# Binder design against a Pseudomonadota signal transduction protein with CBS domains

Target sequence: MSKPAVSELILHRSPIVMRDTATVLEACKIMQKHRIGAIIVVDEEKRPVGIFTGRDAVNRVLAKGLDGRRTLLSAVMTAKPDCVSPDWVTLDALRQMSDCGYRHLPVVKDGKIVGLVSRGDFRLMDQVRLDEETGYWERI

Starting binder: SMTFEERLVRLAVRFYRREGLSKEEIVEQAPILAYWVQEYLGRPLDPERFTERVRERIDEEDRQ

In silico complex, binder last:
């Protein structure tokens, strides 16, 4: 059996992307509506050029006194994010997130965004590891 | 007491349902979870058998 690929992990997901010319307010409304913590920022050709997160909205916009109605994502995003392809082994994506401190990794195929891997995709493995370490299984 | 495999089946079904996954989505994730458990925890776990057990568990719960 082949090692699971990132394509299998993102199979039923539609990534949410926004143009670098979109405003912070627009991005925050989308994050609130869809209950997501990150927006992939793309250029005119739909190539990923950045990531904008709820943490960025707090630290780079609100805390700086900037007007979210006028502030463009290009001004406050994390530019040039590392990306992975759909062919990556899922555990290698996890290792990269852990090693580099990333909580999100855009998935790109032929220069276009096709998905997003988040640290939350591995929450069940984390729970299994914790239950093994603590013996929680024995209470069920 | 339950085996590790059976405990994992129950945990996985409960966890993925809480996350809102359908039966088909859970069944698609089961072999990925089995691979991760084998690689990270070193526990032998046949992905195909585990996936079948997950499907059976969901069907049992749906009959309730």
């Amino acid at each position: 059996m082949s090692k699971p690929a990132v394509s299998e992990l993102i199979l039923h997901r539609s990534p949410i992307v926004m143009r670098d010319t979109a405003t912070v307010l627009e991005a925050c409304k989308i994050m609130q509506k869809h209950r997501i913590g990150a927006i992939i920022v793309v250029d005119e050709e739909k190539r990923p050029v950045g990531i904008f997160t709820g943490r960025d909205a707090v630290n780079r916009v609100l805390a700086k006194g900037l007007d979210g109605r006028r502030t463009l994502l290009s001004a406050v995003m994390t530019a040039k994010p590392d990306c992975v392809s759909p062919d990556w082994v899922t555990l290698d994506a996890l290792r990269q997130m852990s090693d580099c401190g990333y909580r999100h990794l855009p998935v790109v195929k032929d220069g276009k965004i096709v998905g997003l891997v988040s640290r939350g995709d591995f929450r069940l493995m984390d729970q299994v590891r914790l239950d093994e370490e603590t013996g929680y299984w024995e209470r069920i | 007491s339950m085996t590790f495999e059976e405990r994992l089946v129950r945990l996985a079904v409960r966890f993925y349902r809480r996350e809102g996954l359908s039966k088909e989505e859970i069944v698609e994730q089961a072999p990925i979870l089995a691979y991760w458990v084998q690689e990270y925890l070193g526990r032998p776990l046949d992905p195909e058998r585990f996936t079948e057990r997950v499907r059976e568990r969901i069907d049992e719960e749906d009959r309730q």

The structures and binding effects described here are all computed, and none has been tested by experiment.

## Trial 1: L11V + E28P

In the starting binder, L11 in helix 1 packs against the target's L124, Q127, V128 and W137, while E28 in helix 2 lies against target H12. The double variant is expected to be a much stronger binder and becomes the parent sequence.

V11 keeps only W137, P28 meets target L11, and binder I32 picks up target L9. A smaller side chain at 11 may let the helices settle closer, and proline offers a rigid, nonpolar surface to a leucine, but neither swap can be credited alone.

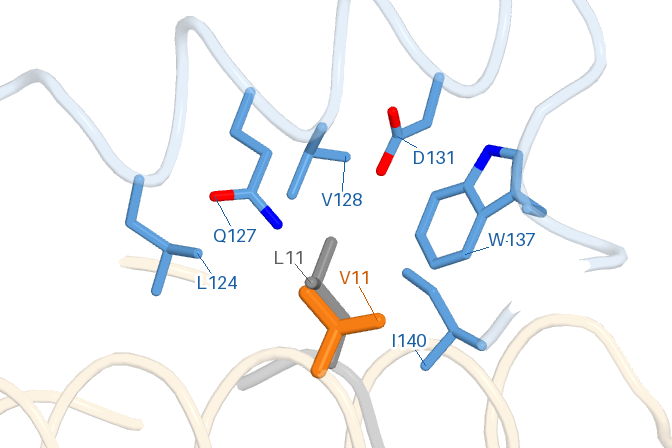
L11V beside target L124, Q127, V128 and W137, with the old side chain gray, the new one orange and target residues blue. These views use one predicted model apiece and draw its polar contacts as dashes; some don't hold up in repeat predictions, and the text doesn't count them.

## Trial 2: P31Q

Binder P31, in helix 2, only grazes the target's M1. Glutamine here leaves predicted binding about the same, so the parent sequence stays.

Q31 packs against target P4. Elsewhere, binder R7 reaches target I140, and binder E39 and Y40 form polar links to target R95, while binder P28, I32 and L41 lose packing on target L11, E8 and R129, respectively. The gains and losses may simply cancel.

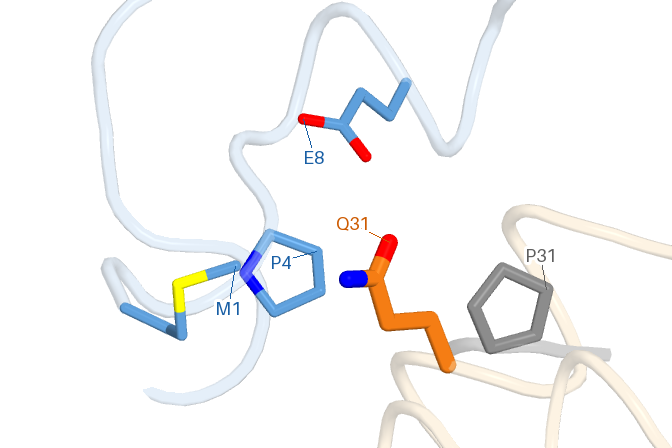
P31Q with target M1, P4 and E8.

## Trial 3: L8F

L8, in the binder's first helix, rests on target V128 and W137. The swap brings a large predicted loss and is dropped.

The variant cannot be placed reliably on the target, so its contacts are unknown. Phenylalanine is hydrophobic like leucine, which suggests that the trouble is the size or shape of its flat ring.

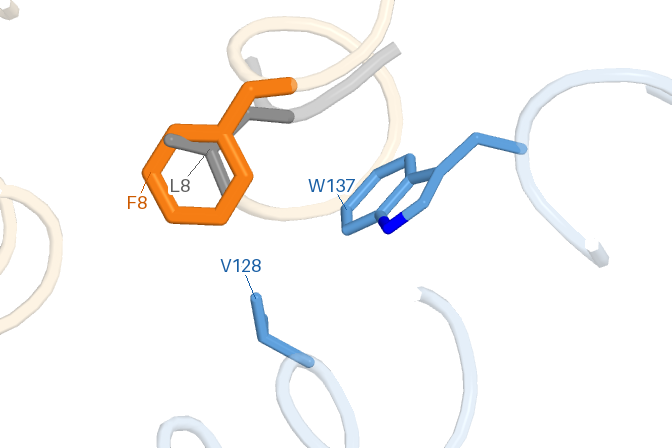
L8F with target V128 and W137.

## Trial 4: L8H

Histidine now replaces the same binder leucine, with its contacts to target V128 and W137. This variant is predicted to bind much worse, and L8 stays.

H8 still touches V128 but loses W137. With both a polar and a nonpolar ring faring poorly, the site probably suits leucine's branched aliphatic shape.

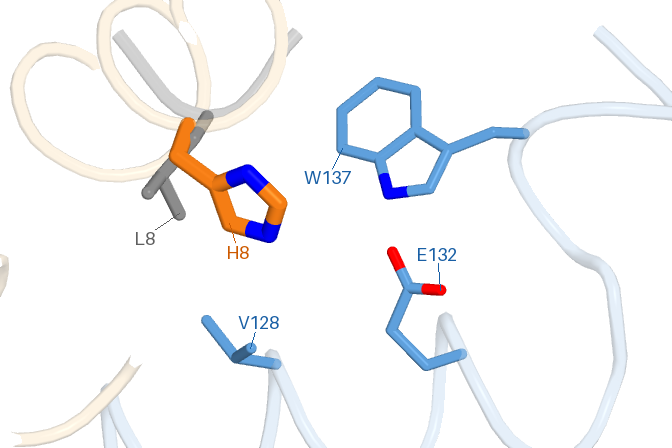
L8H with target V128, E132 and W137.

## Trial 5: L41F

At the end of binder helix 2, L41 packs against the target's R129 and E132. The predicted effect of phenylalanine is negative, and the parent sequence is unchanged.

F41 keeps R129 but trades E132 for V128. Leucine can lie along the carbon stems of the two charged side chains, and a broader ring may fit them less well, even with a hydrophobic neighbor gained.

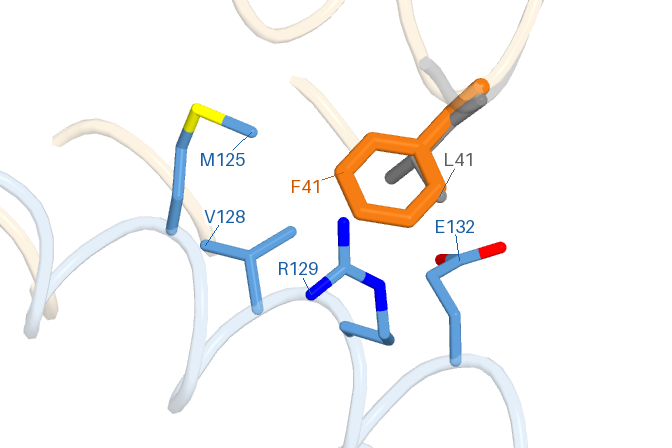
L41F with target V128, R129 and E132.

## Trial 6: F15H + Y16F

These neighbors in binder helix 1 both touch target L124, and F15 also packs against target R123. With both swaps, the design is expected to be a much weaker binder, so neither is kept.

H15 and F16 still reach L124, but the R123 packing is gone. The smaller, more polar histidine may cover this patch poorly. Removing the tyrosine hydroxyl could also matter, and the trial cannot separate the two.

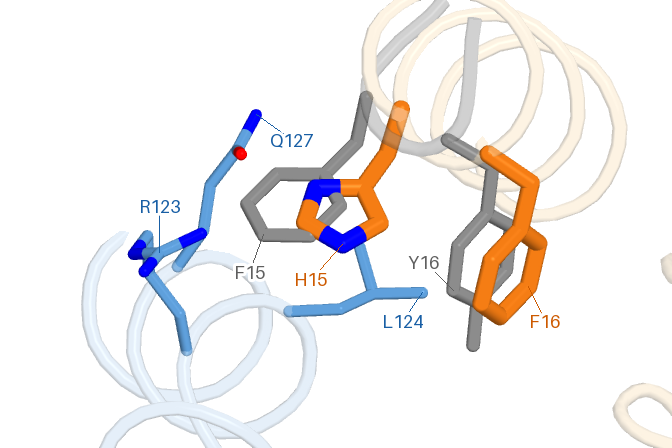
F15H + Y16F with target R123, L124 and Q127.

## Trial 7: E24S

E24, at the start of binder helix 2, makes only glancing contact with target H12. Serine gives a predicted loss and is not carried forward.

S24 brushes H12 just as lightly, so the contacts do not explain the result.

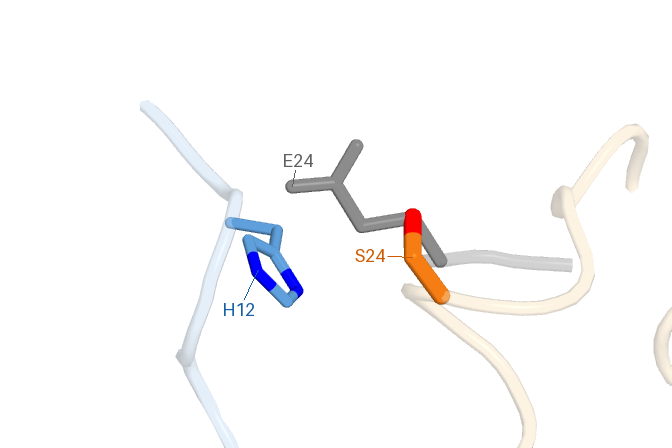
E24S with target H12.

## Trial 8: F4L

Near the binder's N-terminus, F4 in helix 1 packs against W137, in a loop near the target's C-terminus. The predicted effect is strongly negative, and F4 is retained.

No dependable bound arrangement emerges for the variant. Phenylalanine's broad aromatic face may support the tryptophan in a way that the smaller leucine cannot.

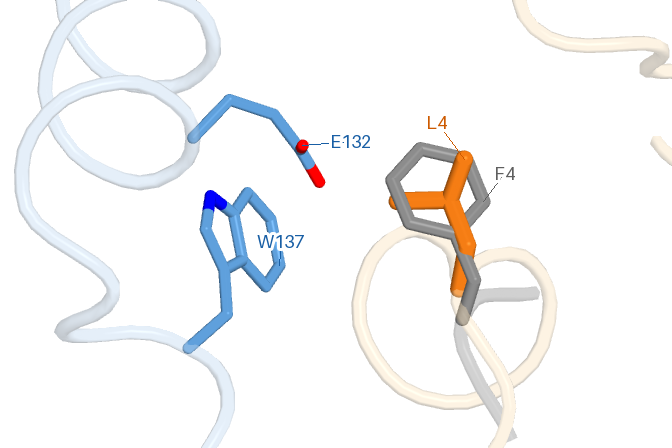
F4L with target E132 and W137.

## Trial 9: W36Y

Binder W36, in helix 2, packs against target L9, T90, L91, F122 and M125 and hydrogen-bonds to T90. The tyrosine variant is predicted to bind better and becomes the parent sequence.

Y36 touches only L91 and M125, but hydrogen bonds appear elsewhere: binder R7 to the backbone of target W137, the backbone of binder E24 to target H12, and binder Y40 to target R95. The smaller ring may keep enough hydrophobic packing while letting the rest of the binder sit better.

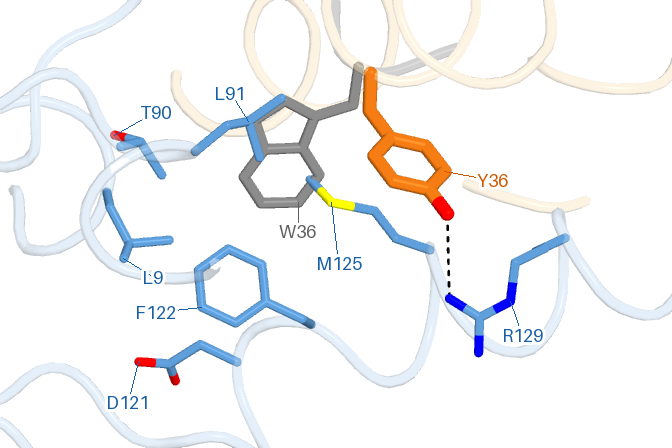
W36Y with target L9, T90, L91, F122 and M125.

## Trial 10: L33M

L33 in binder helix 2 sits against the target's L124. Methionine produces a large predicted loss, so the leucine stays.

M33 reaches further, touching target M125 and V128 as well as L124, while binder L41 loses target R129. The longer, more flexible side chain may disturb the neighboring packing. A wider set of contacts need not mean a better fit.

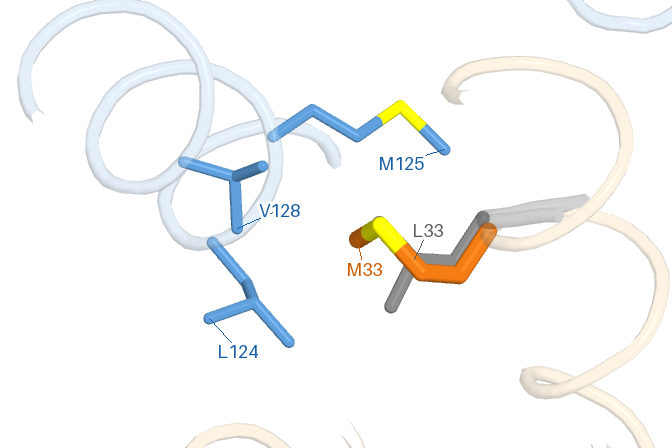
L33M with target L124, M125 and V128.

## Trial 11: L41N

Asparagine replaces binder L41, which lies along target R129 and E132. The result is expected to be a much weaker binder and is set aside.

N41 holds on to E132 alone. Binder Y36 gains target L94, but binder Y40 loses both its packing on target L91 and its hydrogen bond to target R95. Although the target residues here are charged, a short amide seems a poor substitute for leucine's nonpolar surface.

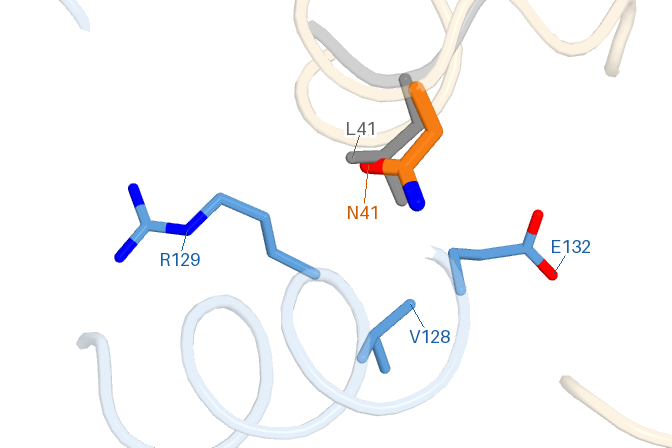
L41N with target V128, R129 and E132.

## Trial 12: R43K

In the loop after binder helix 2, R43 forms salt bridges with target E132 and E138. Lysine yields a predicted gain, and this variant takes over as the parent sequence.

K43 packs against E132 and keeps that salt bridge, while binder R14 now pairs with E138. Binder R10 and V11 gain target I140, though binder R7 loses its hydrogen bond to the target W137 backbone. Lysine preserves the positive charge and may leave the target's tail freer to lie along helix 1.

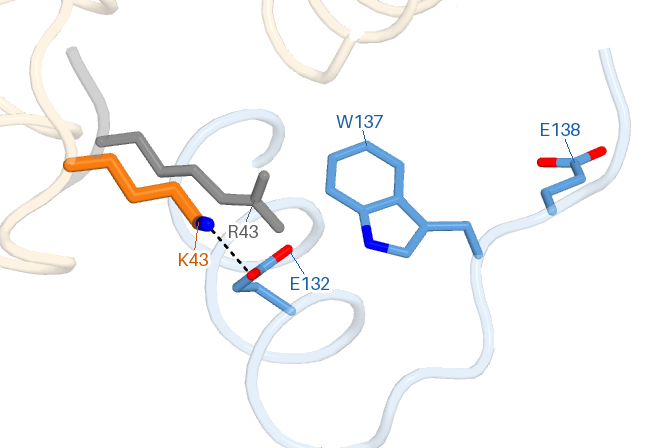
R43K with target E132, W137 and E138.

## Trial 13: E39Y

Binder E39, in helix 2, makes salt bridges to the target's K3 and R95. With tyrosine, the design is predicted to bind much worse, and the swap is discarded.

Y39 only skims K3. Binder Y35 gains a hydrogen bond to K3 and packing on target L91 but lets go of target M1, and binder P31 loses target P4. The likely cost is the missing negative charge between two basic residues, along with the rearranged contacts at the target's N-terminus.

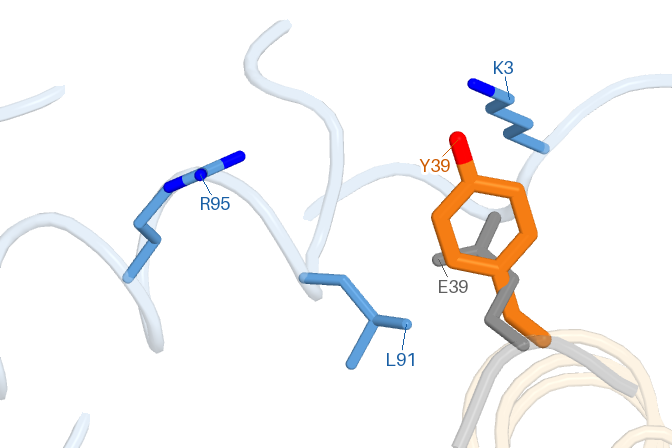
E39Y with target K3, L91 and R95.

## Trial 14: Y36E

In the current parent sequence, Y36 packs against target L91, L94, M125 and R129. The predicted effect of glutamate is strongly negative, so tyrosine remains.

Where this variant would sit on the target is uncertain. Glutamate removes the ring and would put a charge among mostly hydrophobic side chains, a cost that nearby R129 probably cannot offset.

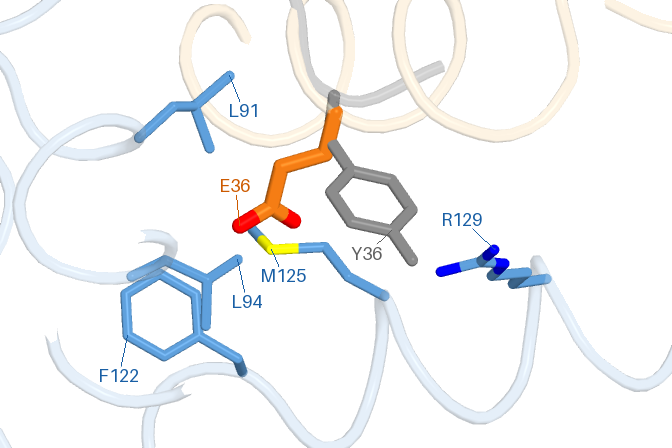
Y36E, laid onto the parent's pose, with target L91, L94, M125 and R129.

## Trial 15: L41Y

This swap puts tyrosine in place of binder L41, again starting from contacts with target R129 and E132. A large predicted loss follows, and the parent sequence keeps its leucine.

The modeling gives no trustworthy placement for the variant. Taken with phenylalanine and asparagine, the result suggests that position 41 needs both moderate size and nonpolar character.

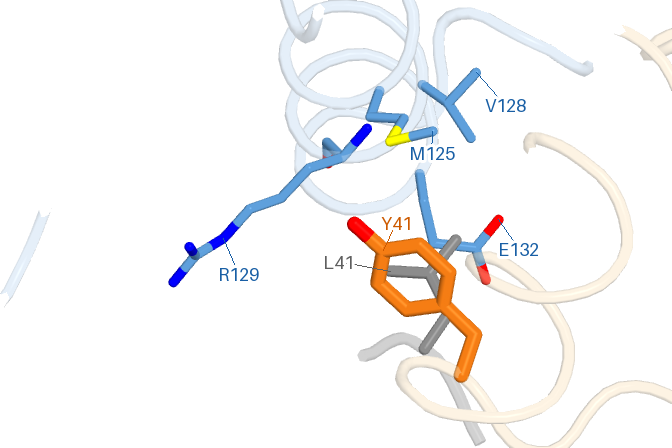
L41Y with target V128, R129 and E132.

## Trial 16: V11G

V11 in binder helix 1 now touches target W137 and I140. The glycine variant is expected to be a weaker binder and is not adopted.

G11 makes no lasting contact with the target. Binder R14 loses its salt bridge to target E138 and its hydrogen bond to the target R139 backbone, and binder Y35 loses packing on target M1. Valine probably helps hold the target's tail in place, and glycine may also loosen the helix.

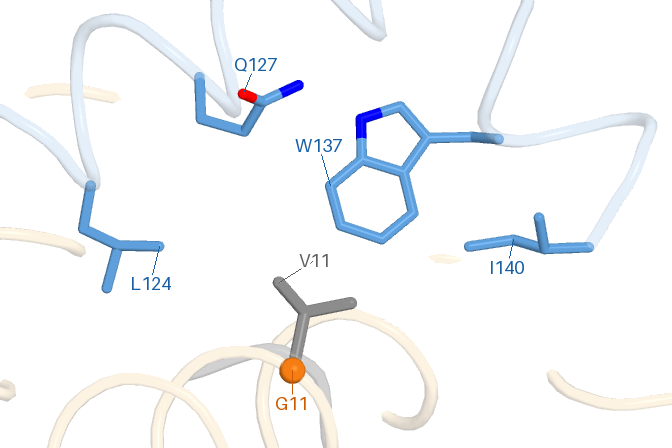
V11G with target W137 and I140.

## Trial 17: E24D + E39W

In binder helix 2, E24 hydrogen-bonds through its backbone to target H12, and E39 pairs with target K3 and R95. Together the swaps are predicted to bind much worse, and the parent sequence stands.

D24 keeps the backbone bond, whereas W39 loses the salt bridges and scarcely reaches K3. Binder Y35 shifts from target M1 to L91, binder P31 loses target P4, and binder P47 picks up M1. The resemblance to E39Y points toward position 39, although a contribution from E24D cannot be excluded.

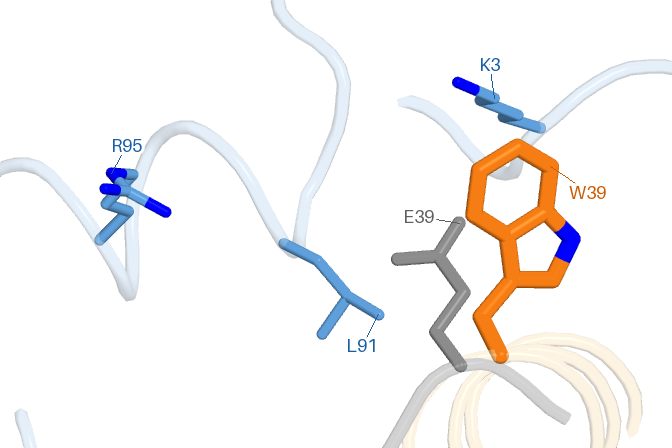
E39W with target K3, L91 and R95.

## Trial 18: E24Q

Here binder E24, with its backbone hydrogen bond to target H12, becomes glutamine. The predicted effect is roughly neutral, and the parent sequence is kept.

Q24 packs against H12 in place of the hydrogen bond. Since glutamine is tolerated and serine fares worse, side-chain length may matter more than charge here, though the contacts say little about why.

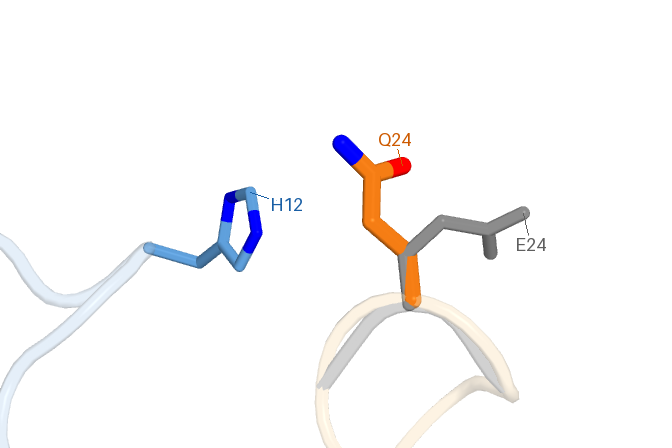
E24Q with target H12.

## Final design

The best design overall carries L11V + E28P + W36Y + R43K. It is expected to be a much stronger binder than the starting sequence, and its interface is modeled with confidence.

Final binder: SMTFEERLVRVAVRFYRREGLSKEEIVPQAPILAYYVQEYLGKPLDPERFTERVRERIDEEDRQ

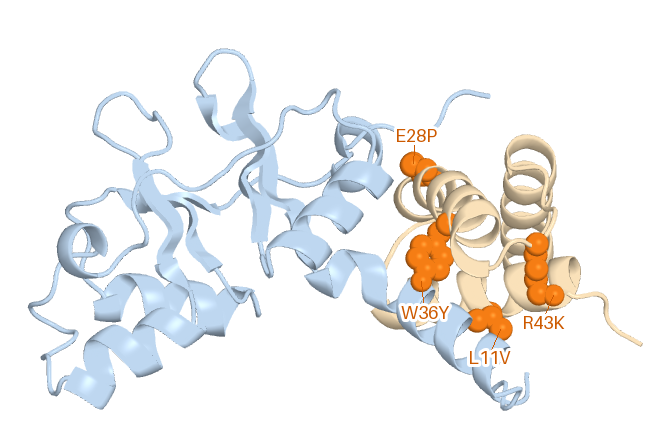
The whole final complex, with the target pale blue, the binder pale orange and the side chains that differ from the start as orange spheres.

## What the target wants from a binder

Along binder helix 1, the predictions favor closely fitted nonpolar side chains: phenylalanine at 4 against target W137, leucine at 8 against V128 and W137, and valine at 11 against W137 and I140. Binder F15 and Y16 cover target L124 and are best kept, though they are tested only as a pair.

In helix 2, they favor leucine at 33 against target L124 and M125, tyrosine at 36 against L91, L94, M125 and R129, and leucine at 41 along R129 and E132. Proline at 28 meets target L11, but its predicted benefit is known only together with V11. Binder I32 and Y35 pack against the target's N-terminal segment and remain untested.

Among the charges, the predictions favor glutamate at 39 between target K3 and R95, and lysine over arginine at 43 beside target E132. Binder R14 and E19, also untested, pair with target E138 and R123. Positions 24 and 31 each accept glutamine with little predicted change.

The swaps to avoid, by these predictions, are leucine at 4, rings at 8, 39 or 41, glycine at 11, serine at 24, methionine at 33, glutamate at 36 and asparagine at 41. Across the interface, matching shape and charge appears to count for more than adding bulk or contacts.